# A minibinder for the FKBP-type domain of trigger factor

The FKBP-type prolyl isomerase domain of trigger factor from Limosilactobacillus fermentum presents a chemically mixed site. Aromatic side chains lie among loops rich in glycine and serine, so a binder has to cover nonpolar surface while replacing the hydrogen bonds that nearby polar groups make with water.

Target sequence: GDTVVIDYEGSVDGEKFDGGSADNYSLVLGSGSFIPGFEDQLVGHKAGEDVDVNVTFPEDYHAKDLAGKDALFKVKIHEVKEKQLP

Starting binder, 94 residues: SRRLVRAVERALLEAVERRDSRAFRELISFVGRERVPVSDGVMRQVFADVMRIGPEGFVRDLSPEEKRFLRERLEAASAGLHHSKVEALLRLLQ

Computed backbone of the complex, before any changes:
């Protein structure tokens, strides 16, 4: 998948949480590195777009203060880098 | 210095992207010994890339101290990362 360079800011019940934000983060879409649903909501968007990503942390999530909770990530896409296939 | 920190951060990301497990190990050893303050954001990116590529080759030859360092950094940096992949990596870092 494509690599996106993004800012994101995550919140639960309107409250930002530690580790929920990043600037200029490079994410390979389809890699499965992030919680389910996050990457899928960025597919098809372009540089310059702001995207609201809604996810639910799995009930067995390793950060217990987030497990089972609904989160909103406000994402700004800076770049979309197309993956070059061999 | 900030330039050193940035250079180490860049080198970590590049070593992982090119699957250079020896360079990765040497950089982790250096970061631990010199207490280079690699940010949690960069560490999150490093862990995400390691998990995407396949963590076993990166972790296999790490010392117990290097594994403990990475466990601590992973626990601090892992918010947002996929739970099953974090758990699997933590087991490899035992």
């Amino acid at each position: 998948g494509d690599t996106v360079v993004i800012d994101y800011e995550g919140s639960v019940d309107g409250e930002k949480f530690d580790g929920g934000s990043a600037d200029n983060y490079s994410l390979v879409l389809g890699s499965g590195s992030f919680i389910p649903g996050f990457e899928d909501q960025l597919v098809g968007h372009k540089a310059g777009e702001d995207v609201d990503v809604n996810v639910t942390f799995p009930e067995d999530y390793h950060a217990k203060d987030l497990a089972g909770k609904d989160a909103l990530f406000k994402v700004k896409i800076h770049e979309v880098k197309e993956k070059q296939l061999p | 210095s900030r330039r050193l920190v940035r250079a180490v951060e860049r080198a970590l990301l590049e070593a992982v992207e090119r699957r250079d497990s020896r360079a990765f190990r040497e950089l982790i050893s250096f970061v631990g010994r010199e207490r280079v303050p690699v940010s949690d954001g960069v560490m999150r990116q490093v862990f995400a890339d390691v998990m995407r590529i396949g963590p076993e080759g990166f972790v296999r030859d790490l010392s117990p101290e290097e594994k403990r360092f990475l466990r601590e950094r992973l626990e601090a940096a892992s918010a947002g990362l996929h739970h099953s992949k974090v758990e699997a990596l933590l087991r490899l870092l035992q």

All structures here are computed, and every effect on binding is a prediction that no experiment has checked.

The starting binder meets the target through helix 3, the end of helix 5, the loop at positions 79–82 and the start of helix 6. Each step makes substitutions in the running best binder, initially this design, and is compared with it.

## The 79–82 loop and the helices around it

Step 1 combines S78->G, at the end of helix 5, with H82->R in the loop, and ranks worse. In the running best, S78 hydrogen-bonds to target Y61 and H62 through its backbone and to H62 through its side chain. Binder H82 lies against target F34 and P36 and forms a main-chain hydrogen bond with target S33. The variant has no reliable modeled placement, so its contacts are unknown, and neither substitution can be blamed alone.

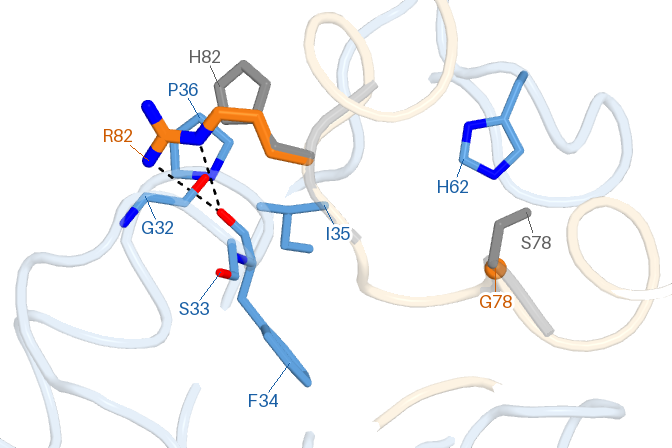
H82->R and S78->G near target F34, P36 and H62, with old side chains in gray, new ones in orange and target residues in blue. Only one of the repeated predictions is pictured each time, with dashes for its possible hydrogen bonds; some don't hold up in repeat predictions, and the text doesn't count them.

In step 2, R52->Y in helix 3 gives a predicted loss. The arginine rests on target V28 and S31. A rigid ring may follow this surface less easily than a flexible chain, although the tyrosine variant's position is too uncertain to show this.

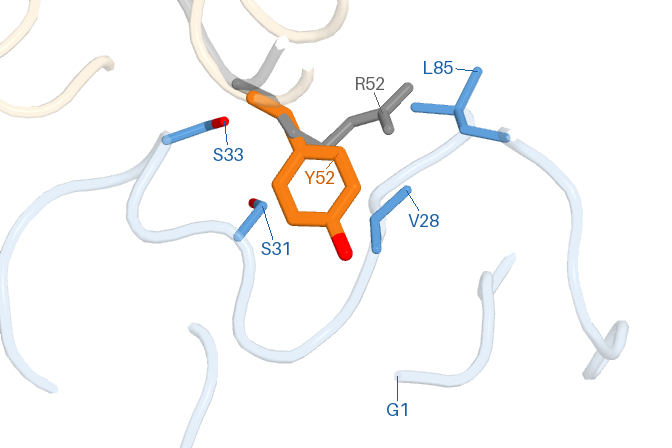
R52->Y beside target V28, S31 and S33.

Step 3 pairs A48->H in helix 3 with H82->Y, and the predicted effect is strongly negative. Both original residues hydrogen-bond to target S33 through their backbones. Larger side chains might obstruct that close approach, but no dependable complex emerges, and their effects cannot be separated.

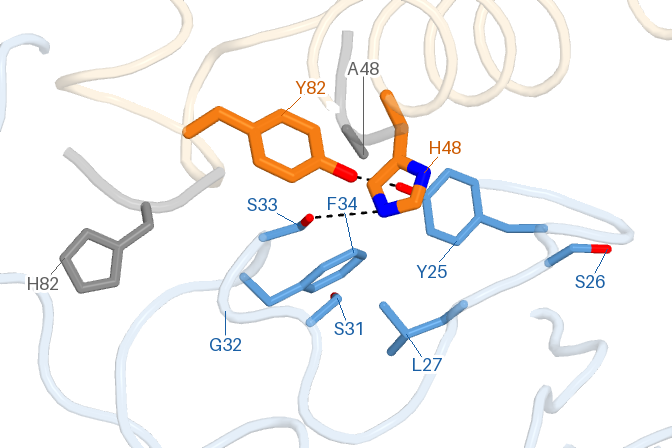
H82->Y and A48->H around target Y25, S33 and F34.

S78->E, tried alone in step 4, ranks worse. A small hydroxyl group bonded to target H62 gives way to a longer, charged side chain, and the binding geometry becomes uncertain. Serine's compact shape may suit a position whose backbone also bonds to the target.

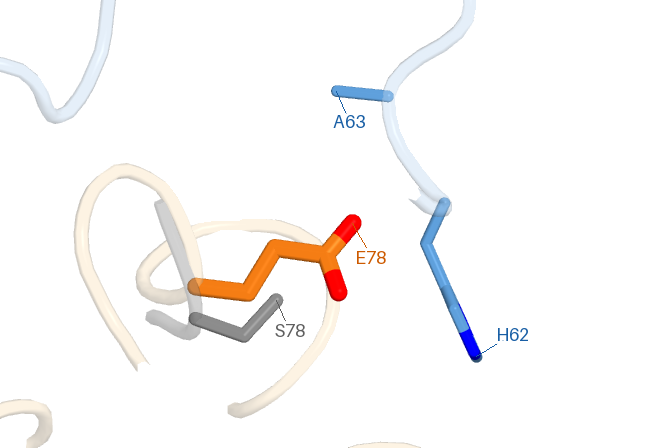
S78->E next to target H62 and A63.

## Helices 3 and 6 at the edges of the site

Step 5 introduces Q45->H in helix 3 and K85->S in helix 6, for a large predicted loss. Binder Q45 lies along target Y25 and S26 and hydrogen-bonds to the S26 backbone, while binder K85 reaches the backbone of target S31 and G32. The replacements may be unable to reproduce those bonds, but the variant cannot be placed with confidence, and either change could be responsible.

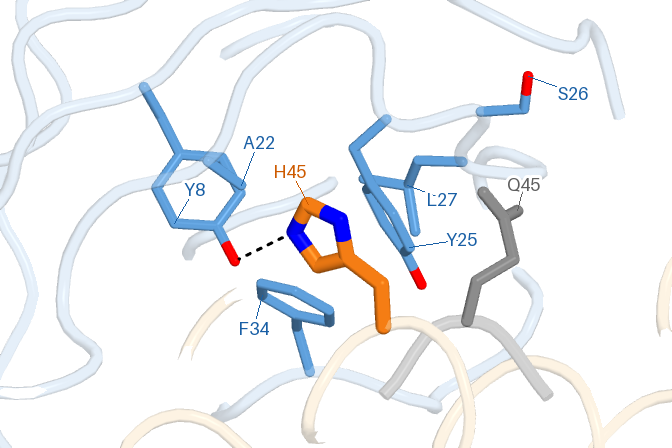
Q45->H with target Y8, Y25 and S26.

The predicted effect of step 6, V86->M in helix 6, is negative. Valine sits against target H62, whereas the position of methionine is unresolved. A short, branched side chain plausibly fits beside that ring better than a long, flexible one.

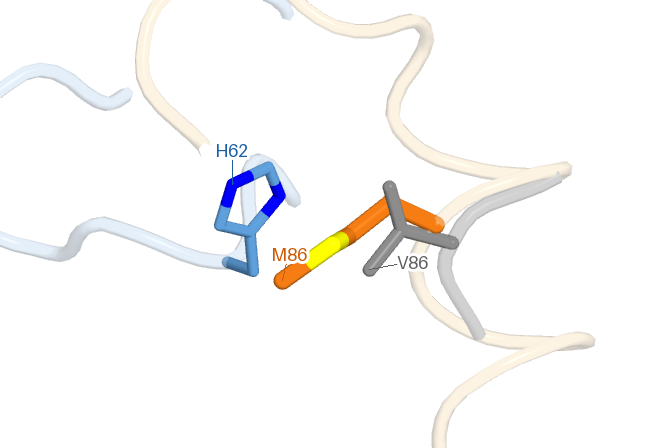
V86->M beside target H62.

With L81->F in the loop and H83->R in helix 6, step 7 ranks worse. Binder L81 contacts target F34 and hydrogen-bonds to target Y61 through its backbone, and binder H83 leans on target D60 and Y61. An aromatic ring near F34 and a positive charge near D60 look complementary on paper, yet the pair yields no convincing bound arrangement. The contacts leave the cause open.

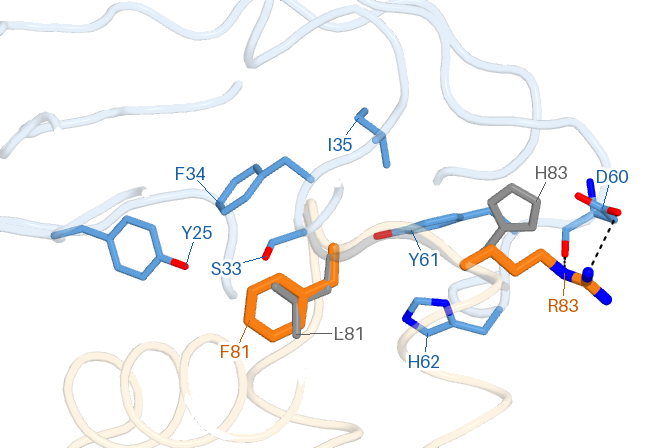
L81->F and H83->R among target F34, D60, Y61 and H62.

Step 8 makes H83->T and V86->T, both in helix 6, and ranks far worse. It removes the ring that rests on target D60 and Y61 and puts a hydroxyl in place of a methyl group beside target H62. Poorer packing along this target loop is a possible reason, though there is no trustworthy model of the new contacts. The starting design is still the running best.

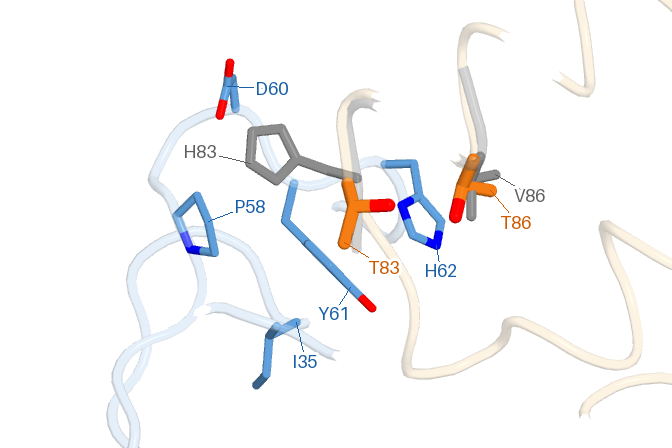
H83->T and V86->T, laid onto the earlier design's pose, near target D60, Y61 and H62.

## The aromatic pocket and its rim

Step 9 combines G80->L in the loop with L90->R in helix 6, and ranks better. Binder G80 hydrogen-bonds to the backbone of target I35 and to target Y61, but has no side chain to offer. Leucine keeps both bonds and reaches into a pocket lined by target Y8, F34, I35, F38 and F73. Binder L90 has no persistent contact, and R90 only grazes target H62. Elsewhere, the bond from binder A48 to target S33 is lost.

Burying leucine among nonpolar side chains is the likeliest explanation, although no variant separates it from the arginine. Both substitutions are carried forward.

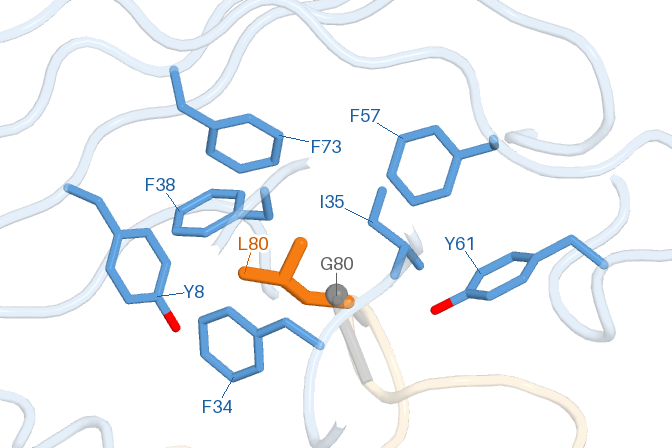
G80->L among target Y8, F34, I35, F38 and F73.

In step 10, K85->V in helix 6 brings a large predicted gain. In the running best, the lysine lies against target G32 and hydrogen-bonds to the backbone of target S31. Valine merely brushes target G32 and S33, so its own contacts do not explain the result.

Other parts of the interface shift: binder R44 gains hydrogen bonds to target Y8 and the backbone of target G19, while binder H83 loses its packing against target Y61. Valine may let the binder settle into a better orientation, and it avoids the cost of partly burying a charge. V85 joins the running best.

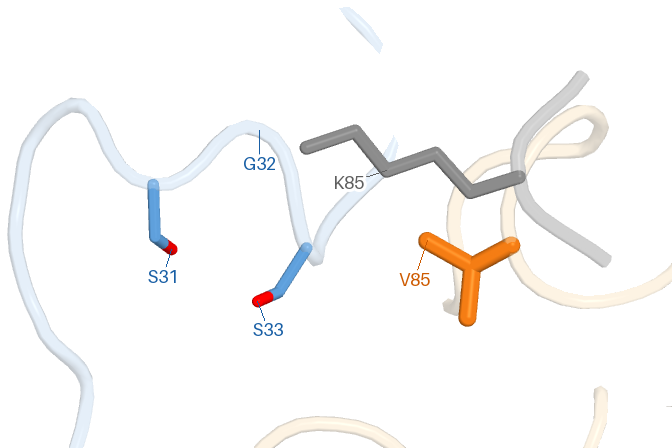
K85->V alongside target S31, G32 and S33.

Step 11 pairs S39->K, in a binder loop before helix 3, with H83->E, and the predicted effect is positive. Neither residue at position 39 makes lasting contact with the target. By this stage, binder H83 packs against and hydrogen-bonds to target H62. Glutamate retains both interactions and adds a bond to the H62 backbone, in keeping with a carboxylate's strength as a hydrogen-bond acceptor. That bond may account for the gain, but a contribution from K39 cannot be excluded. Both substitutions are kept.

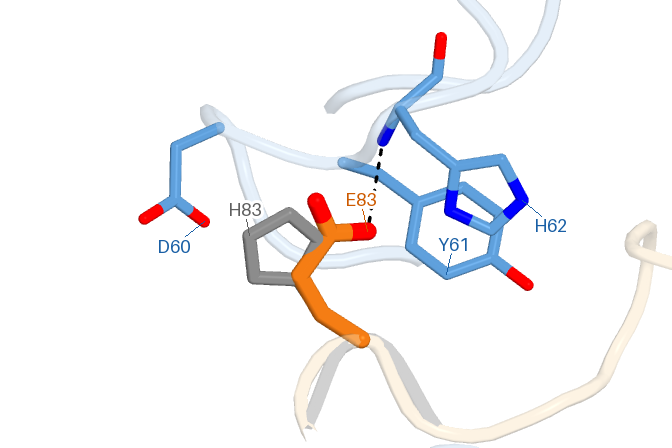
H83->E facing target D60, Y61 and H62.

## Contacts around target H62, F34 and V28

Step 12, S78->G with H82->I, ranks far worse. Glycine removes the hydroxyl that bonds to target H62 and may loosen the end of helix 5. Isoleucine replaces the flat ring lying on target F34 and P36 with a branched chain. As in step 1, which alters the same positions, the variant finds no well-defined place on the target, and the two effects remain entangled.

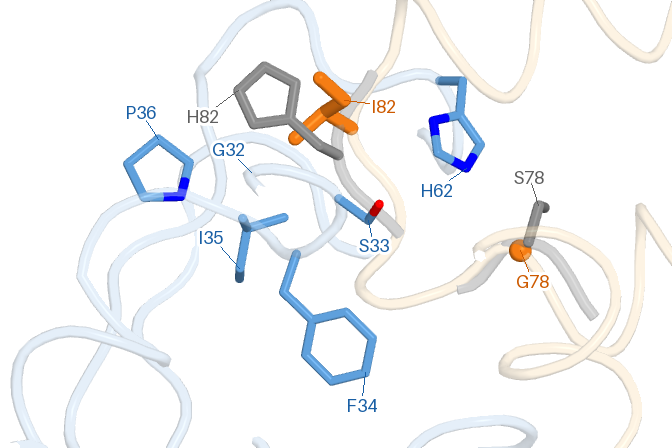
H82->I and S78->G with target F34, P36 and H62.

R52->S and V86->H together give a large predicted loss in step 13. Serine gives up the arginine's contact with target V28, while histidine still lies against target H62, as valine does. Target F34 also loses its contact with binder L81 and gains one with binder R44. This suggests that changes at the edges can disturb packing near the pocket, though it is unclear which substitution does so.

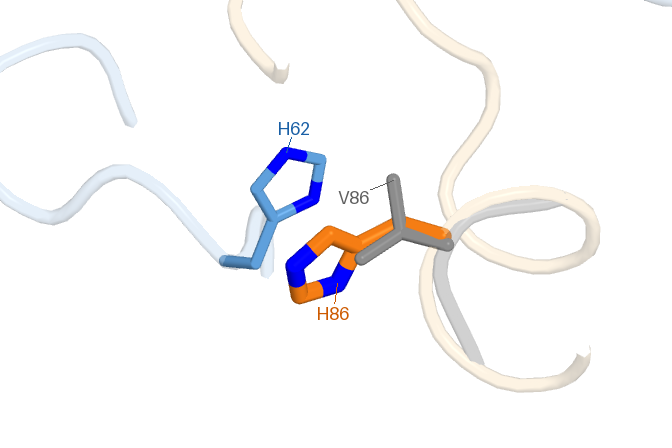
V86->H next to target H62.

Step 14 makes S78->Q and H82->S, with a negative predicted effect. Glutamine preserves the interactions with target H62, but the backbone bond to target Y61 disappears. Binder S82 keeps the main-chain bond to target S33 and adds a bond to the backbone of target G32, but no longer covers target F34 and P36. The new polar contact apparently does not make up for what the pair gives away.

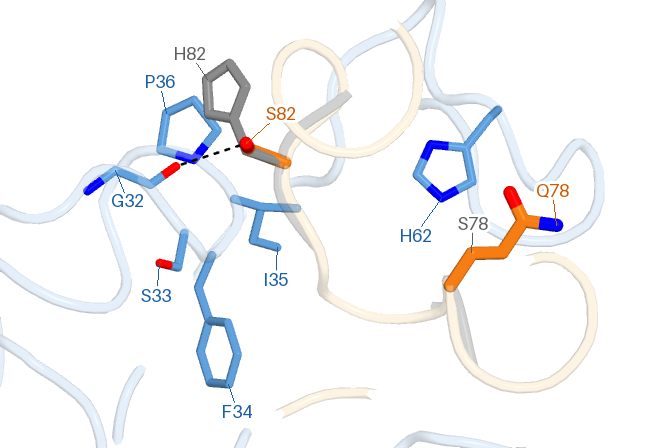
H82->S and S78->Q near target G32, S33, F34, P36 and H62.

In step 15, the design with R52->L and L81->P ranks far worse. Leucine maintains the contact with target V28. Proline keeps the backbone bond to target Y61 but loses the packing against target F34. Nearby, binder H82 also leaves F34, and binder S78 loses its side-chain bond to target H62. The pattern suggests that proline's constrained backbone distorts the loop, although R52->L may contribute too.

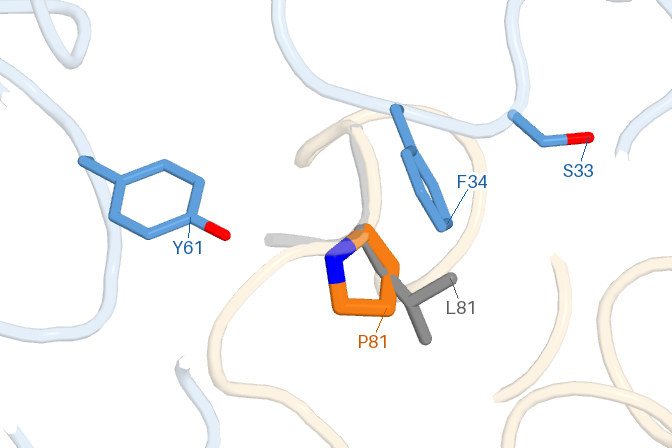
L81->P beside target S33, F34 and Y61.

## The target's glycine-containing loops

Step 16 combines A79->N in the loop with V85->N in helix 6, and the result is a predicted loss. Alanine rests on target G19. Asparagine keeps that contact, reaches target L66 and hydrogen-bonds to the backbone of target D18. Binder N85, like valine, only skims target G32 and S33. These contacts do not explain the loss, though stripping water from the new amides may cost more than the added interactions return. Neither substitution is kept.

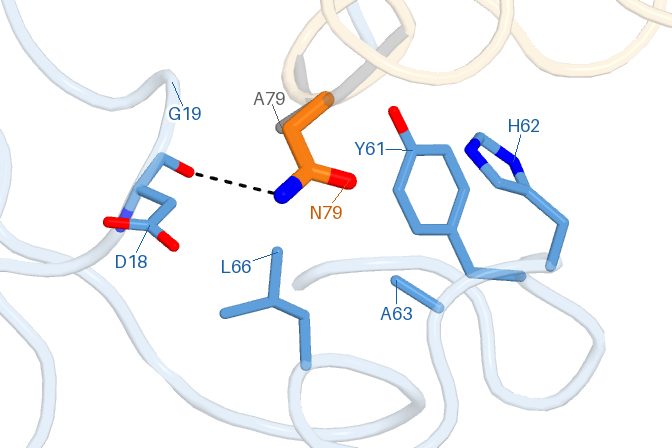
A79->N near target D18, G19 and L66.

## The whole interface

The best design overall comes from step 11. It carries S39->K, G80->L, H83->E, K85->V and L90->R, and ranks far better than the start.

Final sequence: SRRLVRAVERALLEAVERRDSRAFRELISFVGRERVPVKDGVMRQVFADVMRIGPEGFVRDLSPEEKRFLRERLEAASALLHESVVEALRRLLQ

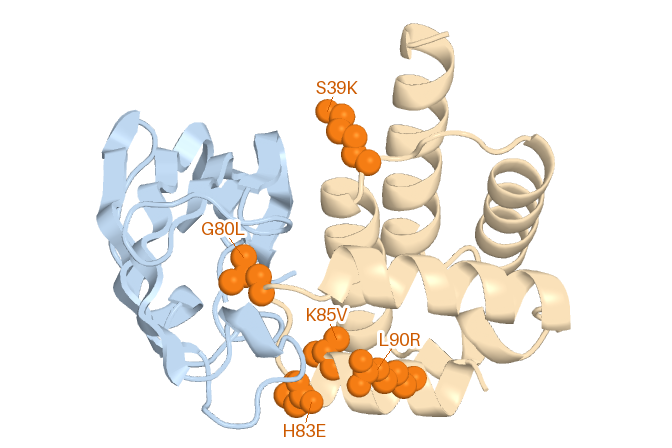
The final complex, with the target in pale blue, the binder in pale orange and side chains that differ from the start as orange spheres.

The predictions favor a binder whose residues 78–82 hydrogen-bond through their backbone to target S33, I35, Y61 and H62, while a nonpolar side chain at 80, here leucine, fills the aromatic pocket. Around it, the best model keeps a small serine at 78, alanine at 79, and leucine at 81 and histidine at 82 to cover target F34.

On binder helix 6, the favored combination is a hydrogen-bond acceptor, glutamate, at 83 and a compact valine at 86, both against target H62, with valine in preference to lysine at 85. On helix 3, long polar side chains span the gap: R44 to target Y8 and G19, Q45 to target Y25 and S26, and R52 to target V28. Binder K39 and R90 have little or no contact, and their value is unknown.

Single substitutions argue against glutamate at 78, tyrosine at 52 and methionine at 86. Paired ones argue, less directly, against glycine at 78, proline at 81 and replacing the histidine at 82. Overall, the predictions favor filling the pocket with the loop's backbone bonds intact, and disfavor extra hydrogen bonds that come at the expense of packing around target F34.